The binder covered a mostly helical surface on an Rrf2 family transcriptional regulator from Bacillota. This surface included a helix near the target's N-terminus and, further along the chain, two helices joined by a short loop.

Target sequence: MNITTRGQYGVRAVFELAMRYGQGAVPLREVARRQNLPDNYLEQLMGPLRKAGLVRSVRGAQGGYMLARDPAEITVGDVLRVLEGPITPVDCAGGDAGASACCPDGEACTVRSVWVRIRDAVNEVVDSITFEDLRRQELERRSRRGLVYYI

Starting binder: QSFFNLDAESYSAEELERLLDFFRRAAEKYEDELGDKFEELLEEVERWVANGGKGSAYEIMSQAMDIMMENFDDDDPVFDAFLEAMWDLNQ

A model of the two together, with the target as the first chain:
Amino acid sequence: MNITTRGQYGVRAVFELAMRYGQGAVPLREVARRQNLPDNYLEQLMGPLRKAGLVRSVRGAQGGYMLARDPAEITVGDVLRVLEGPITPVDCAGGDAGASACCPDGEACTVRSVWVRIRDAVNEVVDSITFEDLRRQELERRSRRGLVYYI
Amino acid sequence: QSFFNLDAESYSAEELERLLDFFRRAAEKYEDELGDKFEELLEEVERWVANGGKGSAYEIMSQAMDIMMENFDDDDPVFDAFLEAMWDLNQ
Repeated sequence: MNITTRGQYGVRAVFELAMRYGQGAVPLREVARRQNLPDNYLEQLMGPLRKAGLVRSVRGAQGGYMLARDPAEITVGDVLRVLEGPITPVDCAGGDAGASACCPDGEACTVRSVWVRIRDAVNEVVDSITFEDLRRQELERRSRRGLVYYI
Repeated sequence: QSFFNLDAESYSAEELERLLDFFRRAAEKYEDELGDKFEELLEEVERWVANGGKGSAYEIMSQAMDIMMENFDDDDPVFDAFLEAMWDLNQ
């Protein structure tokens, strides 16, 4: 599975921006502090996300980053694909027609169907979760902290 | 393990030892790819700890990240392993 730590950090960074959506740009170091990440790495993540139109930067003393679109329009899958490429368990199930890479004999083509089904299931999950969904879940979690039992 | 906050004002002895262990492992693990670069950083971390570990570990981790970003592409498995180690430190 190609969902790596880079993808996890990226989802967390976009989540921080989603929590602040509509409140202006968020300074890079504030996002970095909340995510416990060095600024220089976070800026590396923001480049591809900006190019893909998921975030945008604002210059100046009140500058920083913000979502480029409503968090209800951005899925977890959108972010992962920008940062990791196709979400697939093996290369031959990713992106375009990778069948020739897996299937030099007919038996490999049959087994490829397993990986395609896993790919489709994972993509369905990550494409069904928006950053508005995550924002809402976090607000609910925060409201319950005063009444929470440790599990 | 406790969450390791890179931007804390001070660290316990246990937290400082965890940070030292992270850098000792990194210096050993990346010796073939980076030569002495992490060893030099480890010496700086050791001096910082010897002086009480005042201030945040943020600058030290940023220096480590600069070394990695300067020497590896963001899709390099070596870079991924470093990110995983950093993730595990923060758990």

In the starting complex, the binder's N-terminal loop lay against target Arg33 and Asn36. Its helix 3 covered target Pro38 to Gln44, and its helix 4 ran along target Thr5 to Arg12. All structures and binding outcomes here were computed, not measured. Each mutant was made from, and compared with, the best design so far, called the template.

## Mutant 1: Asp7Asn and Met65Glu

Together, Asp7Asn and Met65Glu sent predicted binding sharply downward. Binder Asp7 had rested against target Arg33, and Met65 in helix 3 against target Pro38, Asn40 and Tyr41. The mutant could not be placed reliably on the target. Burying a charge against proline and tyrosine rings was a plausible cause, but the two mutations were not tested separately.

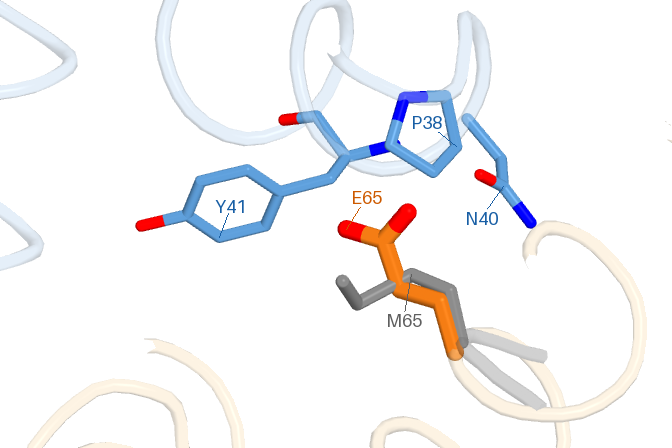
Met65Glu laid onto the template's pose near target Pro38, Asn40 and Tyr41, with the old side chain gray, the new one orange and target residues blue. Only one of the repeated predictions is pictured each time, with dashes for its possible hydrogen bonds; the discussion ignores those that don't recur across predictions.

## Mutant 2: Asn90Lys

Asn90Lys, in helix 4, was predicted to disfavor binding. The asparagine had hydrogen-bonded to target Asn36. Lysine lay against that residue and bonded to target Tyr9 and the backbone of Gln35 and Asn36. These contacts did not explain the loss, though a positive charge may have suited this arginine-rich surface poorly.

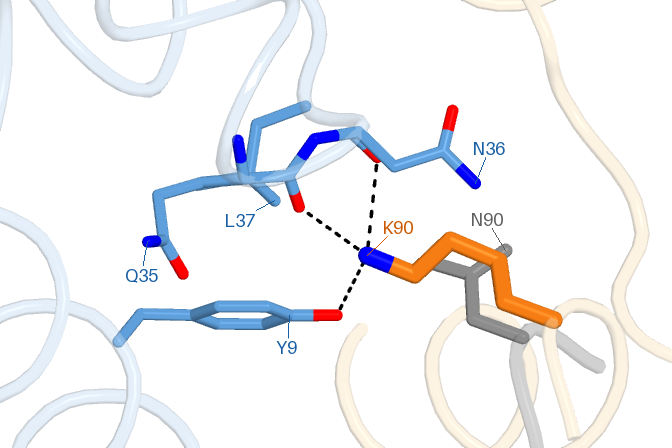
Asn90Lys with target Tyr9, Gln35, Asn36 and Leu37.

## Mutant 3: Leu83Tyr

With Leu83Tyr, the binder was expected to hold far more loosely than the template. Leu83, in helix 4, had nestled among target Thr5, Arg6 and Tyr41. No dependable complex emerged with tyrosine, suggesting that its large, polar-tipped ring did not fit there.

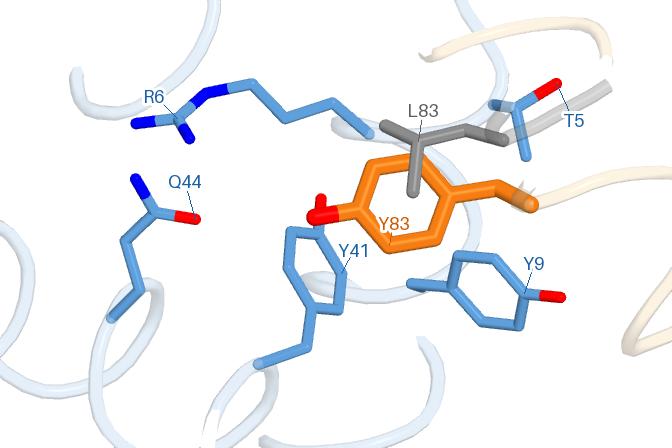
Leu83Tyr laid onto the template's pose, with target Thr5, Arg6, Tyr9, Tyr41 and Gln44.

## Mutant 4: Leu6Phe

Leu6Phe moved predicted binding in neither direction, and leucine stayed. Both residues leaned on target Asn36 and hydrogen-bonded to it through the binder's loop backbone, an interaction that needs no particular side chain. Elsewhere, binder Asn90 gained packing against target Asn36, while binder Met61 lost touch with target Pro38.

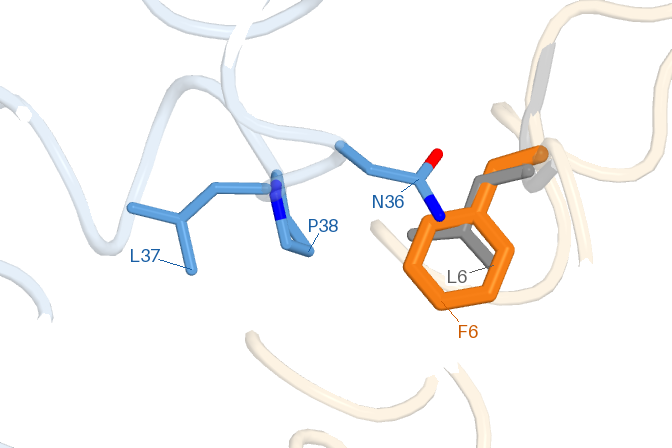
Leu6Phe beside target Asn36, Leu37 and Pro38.

## Mutant 5: Leu83Lys

Leu83Lys strongly disfavored binding in the prediction. Leucine had fitted against target Thr5, Arg6 and Tyr41, but the lysine mutant had no trustworthy placement. Its charge would have sat close to target Arg6. Taken with the tyrosine result, this suggested a site suited to a nonpolar side chain of moderate size.

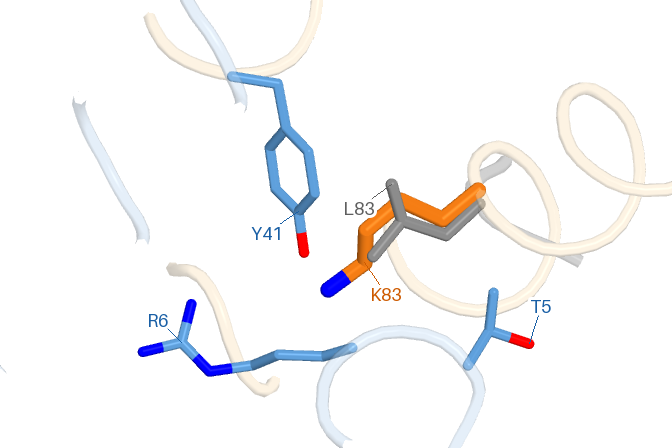
Leu83Lys laid onto the template's pose, with target Thr5, Arg6 and Tyr41.

## Mutant 6: Asp7Tyr

Asp7Tyr gave a binder predicted to be tighter, and it became the template. Aspartate had touched only target Arg33. Tyrosine spread across target Arg29, Ala32 and Arg33 and hydrogen-bonded to the backbone of target Leu37. An aromatic ring can lie along arginine side chains while its hydroxyl reaches a polar partner, which probably explained the gain. Binder Tyr58 also rearranged, exchanging contacts with target Pro38 and the Leu37 and Asp39 backbone for a hydrogen bond to target Arg29.

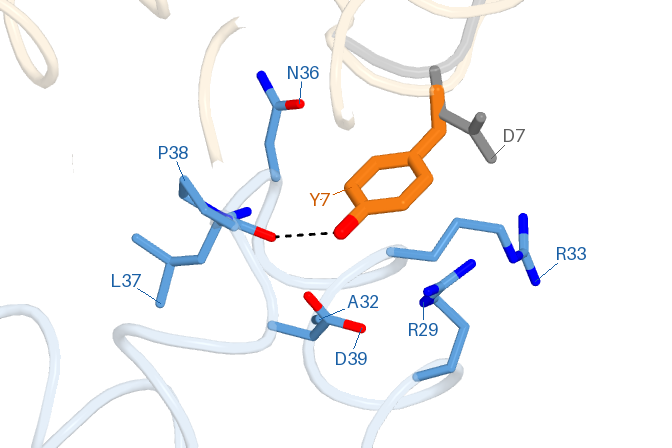
Asp7Tyr with target Arg29, Ala32, Arg33 and Asn36 to Asp39.

## Mutant 7: Phe3Leu

Phe3Leu left predicted binding about level and was not kept. Phe3, in the binder's N-terminal loop, had rested on target Asn36, whereas leucine found no lasting partner. That contact apparently contributed little.

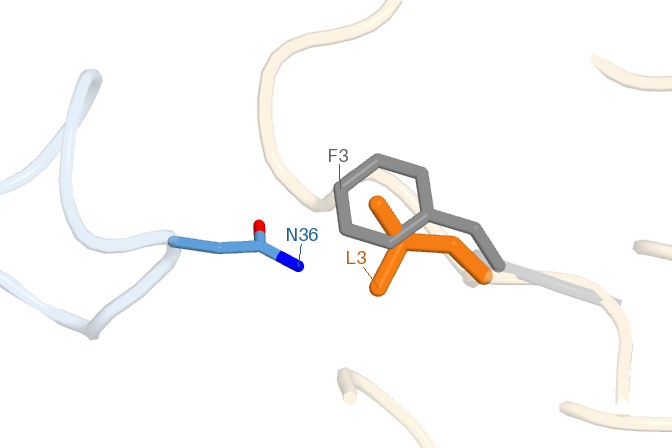
Phe3Leu near target Asn36.

## Mutant 8: Tyr7Met

Tyr7Met, in the same loop, was computed to disfavor binding. Methionine still touched target Arg33, but lost target Arg29, Ala32 and the bond to the Leu37 backbone. Binder Tyr58 regained contacts with target Pro38 and Asp39, while binder Leu6 left that proline. A flexible hydrophobic chain seemed no substitute for the ring and hydroxyl.

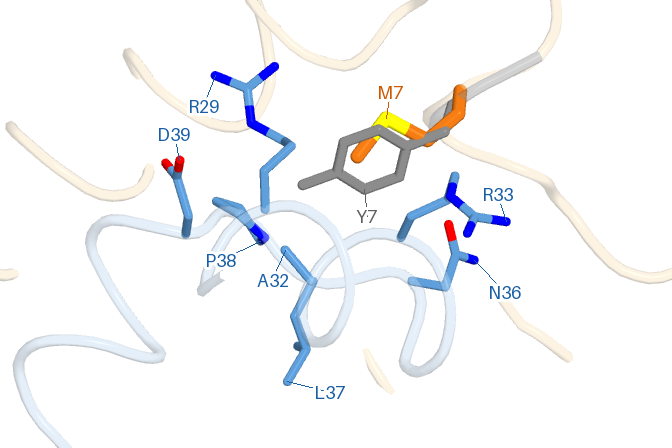
Tyr7Met with target Arg29, Ala32, Arg33 and Leu37.

## Mutant 9: Tyr7Asp and Asp80Glu

The mutant carrying Tyr7Asp and Asp80Glu was predicted to be looser than the template. Binder Asp7 formed salt bridges with target Arg29 and Arg33, but lacked tyrosine's broad packing and backbone bond. Binder Tyr58 also lost its bond to target Arg29. In helix 4, where Asp80 had made no stable contact, Glu80 reached target Thr4 and Thr5. The new polar contacts apparently did not repay the loss of tyrosine, and the pair was dropped.

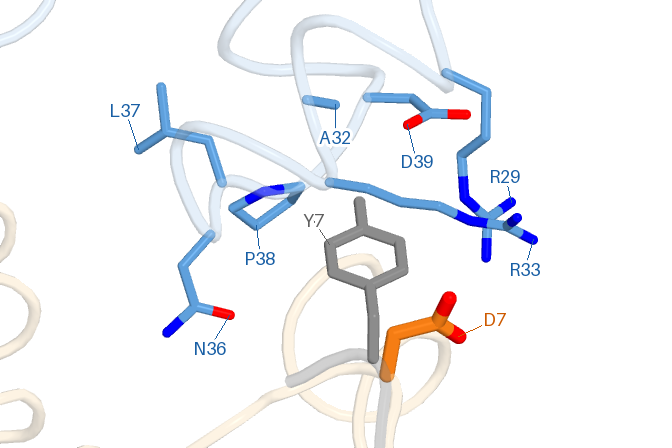
Tyr7Asp with target Arg29, Ala32, Arg33 and Leu37.

## Mutant 10: Ser62Leu

Ser62Leu drove predicted binding steeply downward. Ser62, in helix 3, had hydrogen-bonded through its backbone to target Asn40. Leucine kept that bond and added packing against target Pro38 and Asn40, but the binder shifted. Binder Phe3, Tyr58 and Leu83 lost contacts with target Asn36, Arg29 and Arg6, respectively. The extra bulk probably pushed the binder out of its seat.

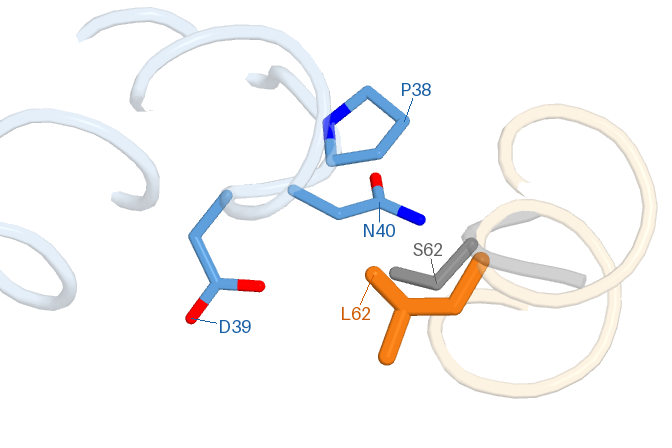
Ser62Leu with target Pro38, Asp39 and Asn40.

## Mutant 11: Glu84Ala

Glu84Ala, in helix 4, had a neutral influence on modelled binding and was not retained. Glutamate and alanine both merely grazed target Thr5, so shortening the side chain probably removed little of value.

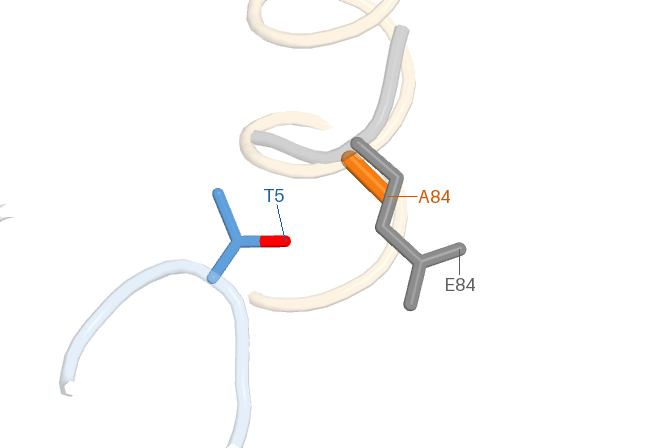
Glu84Ala near target Thr5.

## Mutant 12: Asp80Glu and Asn90Thr

With Asp80Glu and Asn90Thr, the binder was expected to hold more tightly, and both mutations joined Tyr7 in the template. Glutamate, one methylene longer than aspartate, again reached target Thr4 and Thr5, hydrogen-bonding to the latter's side chain and backbone. Binder Thr90 replaced asparagine's packing and hydrogen bonds at target Asn36 with a bond from its own backbone. Binder Phe3 and Leu6 lost contact with target Asn36 and Pro38, respectively. Glutamate's reach offered a plausible explanation, but neither mutation was tested alone, so the credit belonged to the pair.

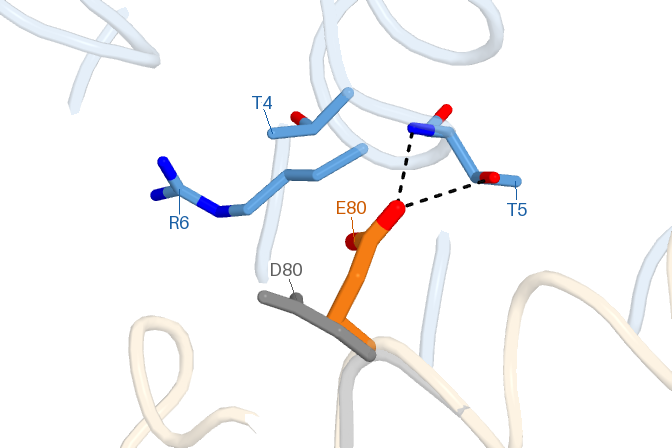
Asp80Glu with target Thr4, Thr5 and Arg6.

## Mutant 13: Met86Gly

Met86Gly shifted predicted binding downward. Binder Met86 had lain against target Tyr9 and Pro38, whereas glycine only skimmed the tyrosine. Removing the side chain probably left a gap, and glycine may also have destabilized helix 4.

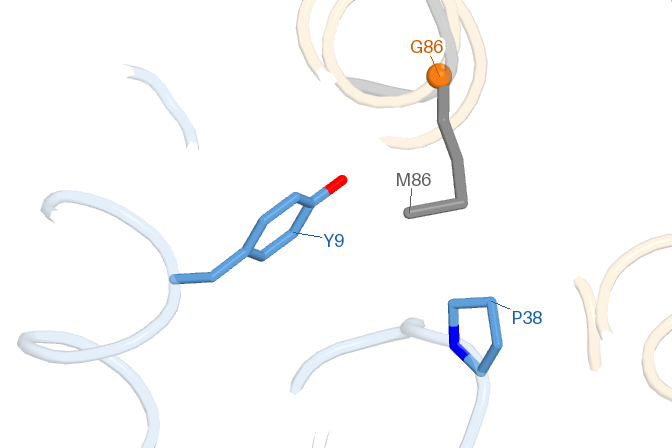
Met86Gly with target Tyr9 and Pro38.

## Mutant 14: Asp66Asn

Asp66Asn, in helix 3, was predicted to be neutral for binding, and aspartate stayed. Its hydrogen bond to target Asn40 dwindled to a faint touch with asparagine, while binder Leu6 regained target Pro38. Neither that bond nor the charge seemed essential.

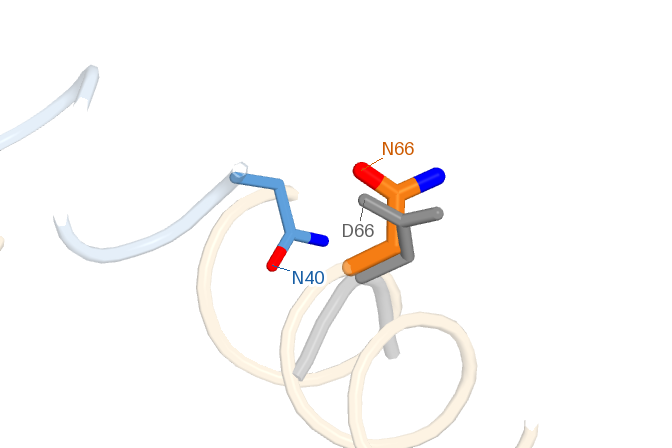
Asp66Asn beside target Asn40.

## Mutant 15: Trp87Ile

Trp87Ile gave a binder modelled as looser than the template. Trp87, in helix 4, had spanned target Thr5, Gln8, Tyr9 and Arg12, with a backbone hydrogen bond to Tyr9. Isoleucine reached only target Thr5 and Tyr9, and binder Glu80 lost its hold on target Thr4 and Thr5. New contacts from binder Tyr7 and Ser62 apparently could not make up for the broad indole ring.

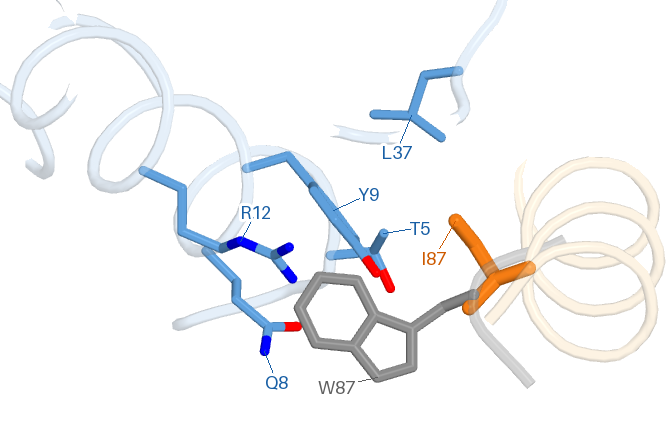
Trp87Ile with target Thr5, Gln8, Tyr9 and Arg12.

## Mutant 16: Met86Leu

Met86Leu left predicted binding essentially unmoved, and methionine stayed. Where methionine had pressed against target Tyr9 and Pro38, leucine only brushed them and target Leu37. Binder Leu6 gained contact with target Pro38 as binder Met65 lost it. Set beside the glycine result, this suggested that a helix-friendly hydrophobic side chain mattered more than its exact shape.

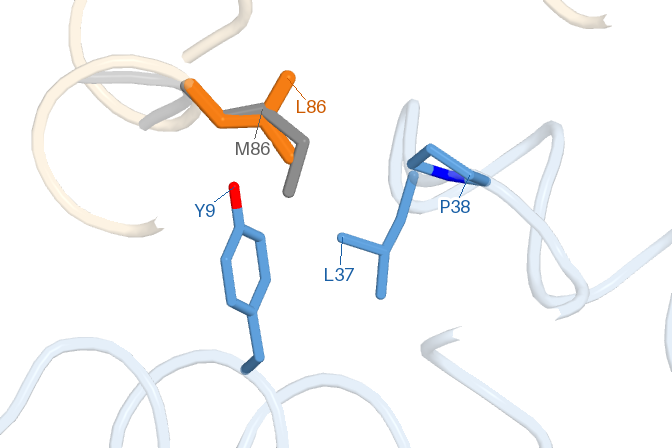
Met86Leu with target Tyr9, Leu37 and Pro38.

## The final template and the target's preferences

The best design carried Asp7Tyr, Asp80Glu and Asn90Thr. It was predicted to bind far better than the starting binder, and its interface was modelled with confidence.

Final binder: QSFFNLYAESYSAEELERLLDFFRRAAEKYEDELGDKFEELLEEVERWVANGGKGSAYEIMSQAMDIMMENFDDDDPVFEAFLEAMWDLTQ

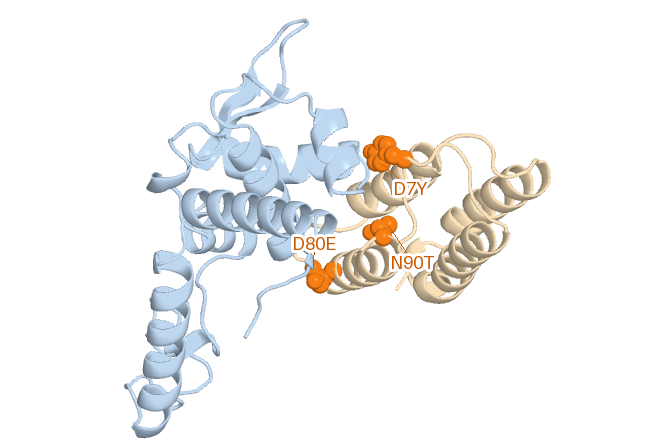
The final complex, with the target pale blue, the binder pale orange and side chains that differ from the start as orange spheres.

The predictions favored a nonpolar center on the binder: leucine at 83 against target Thr5, Arg6 and Tyr41, methionine or leucine at 86 near target Tyr9 and Pro38, and tryptophan at 87 along the target's N-terminal helix. Binder Met65 probably belonged to this group, though it was changed only in a pair. Beyond that center, they favored tyrosine at binder position 7, lying across target Arg29 and Arg33 and bonding to the Leu37 backbone, and the combination of binder Glu80 with Thr90.

Binder positions 3, 6, 66 and 84 tolerated the substitutions tried. The predictions argued against bulk at 62, a charge or large polar ring at 83, glycine at 86, a smaller side chain at 87, lysine at 90 and, tentatively, a charge at 65. They also argued against trading the tyrosine at 7 for a flexible chain or for salt bridges.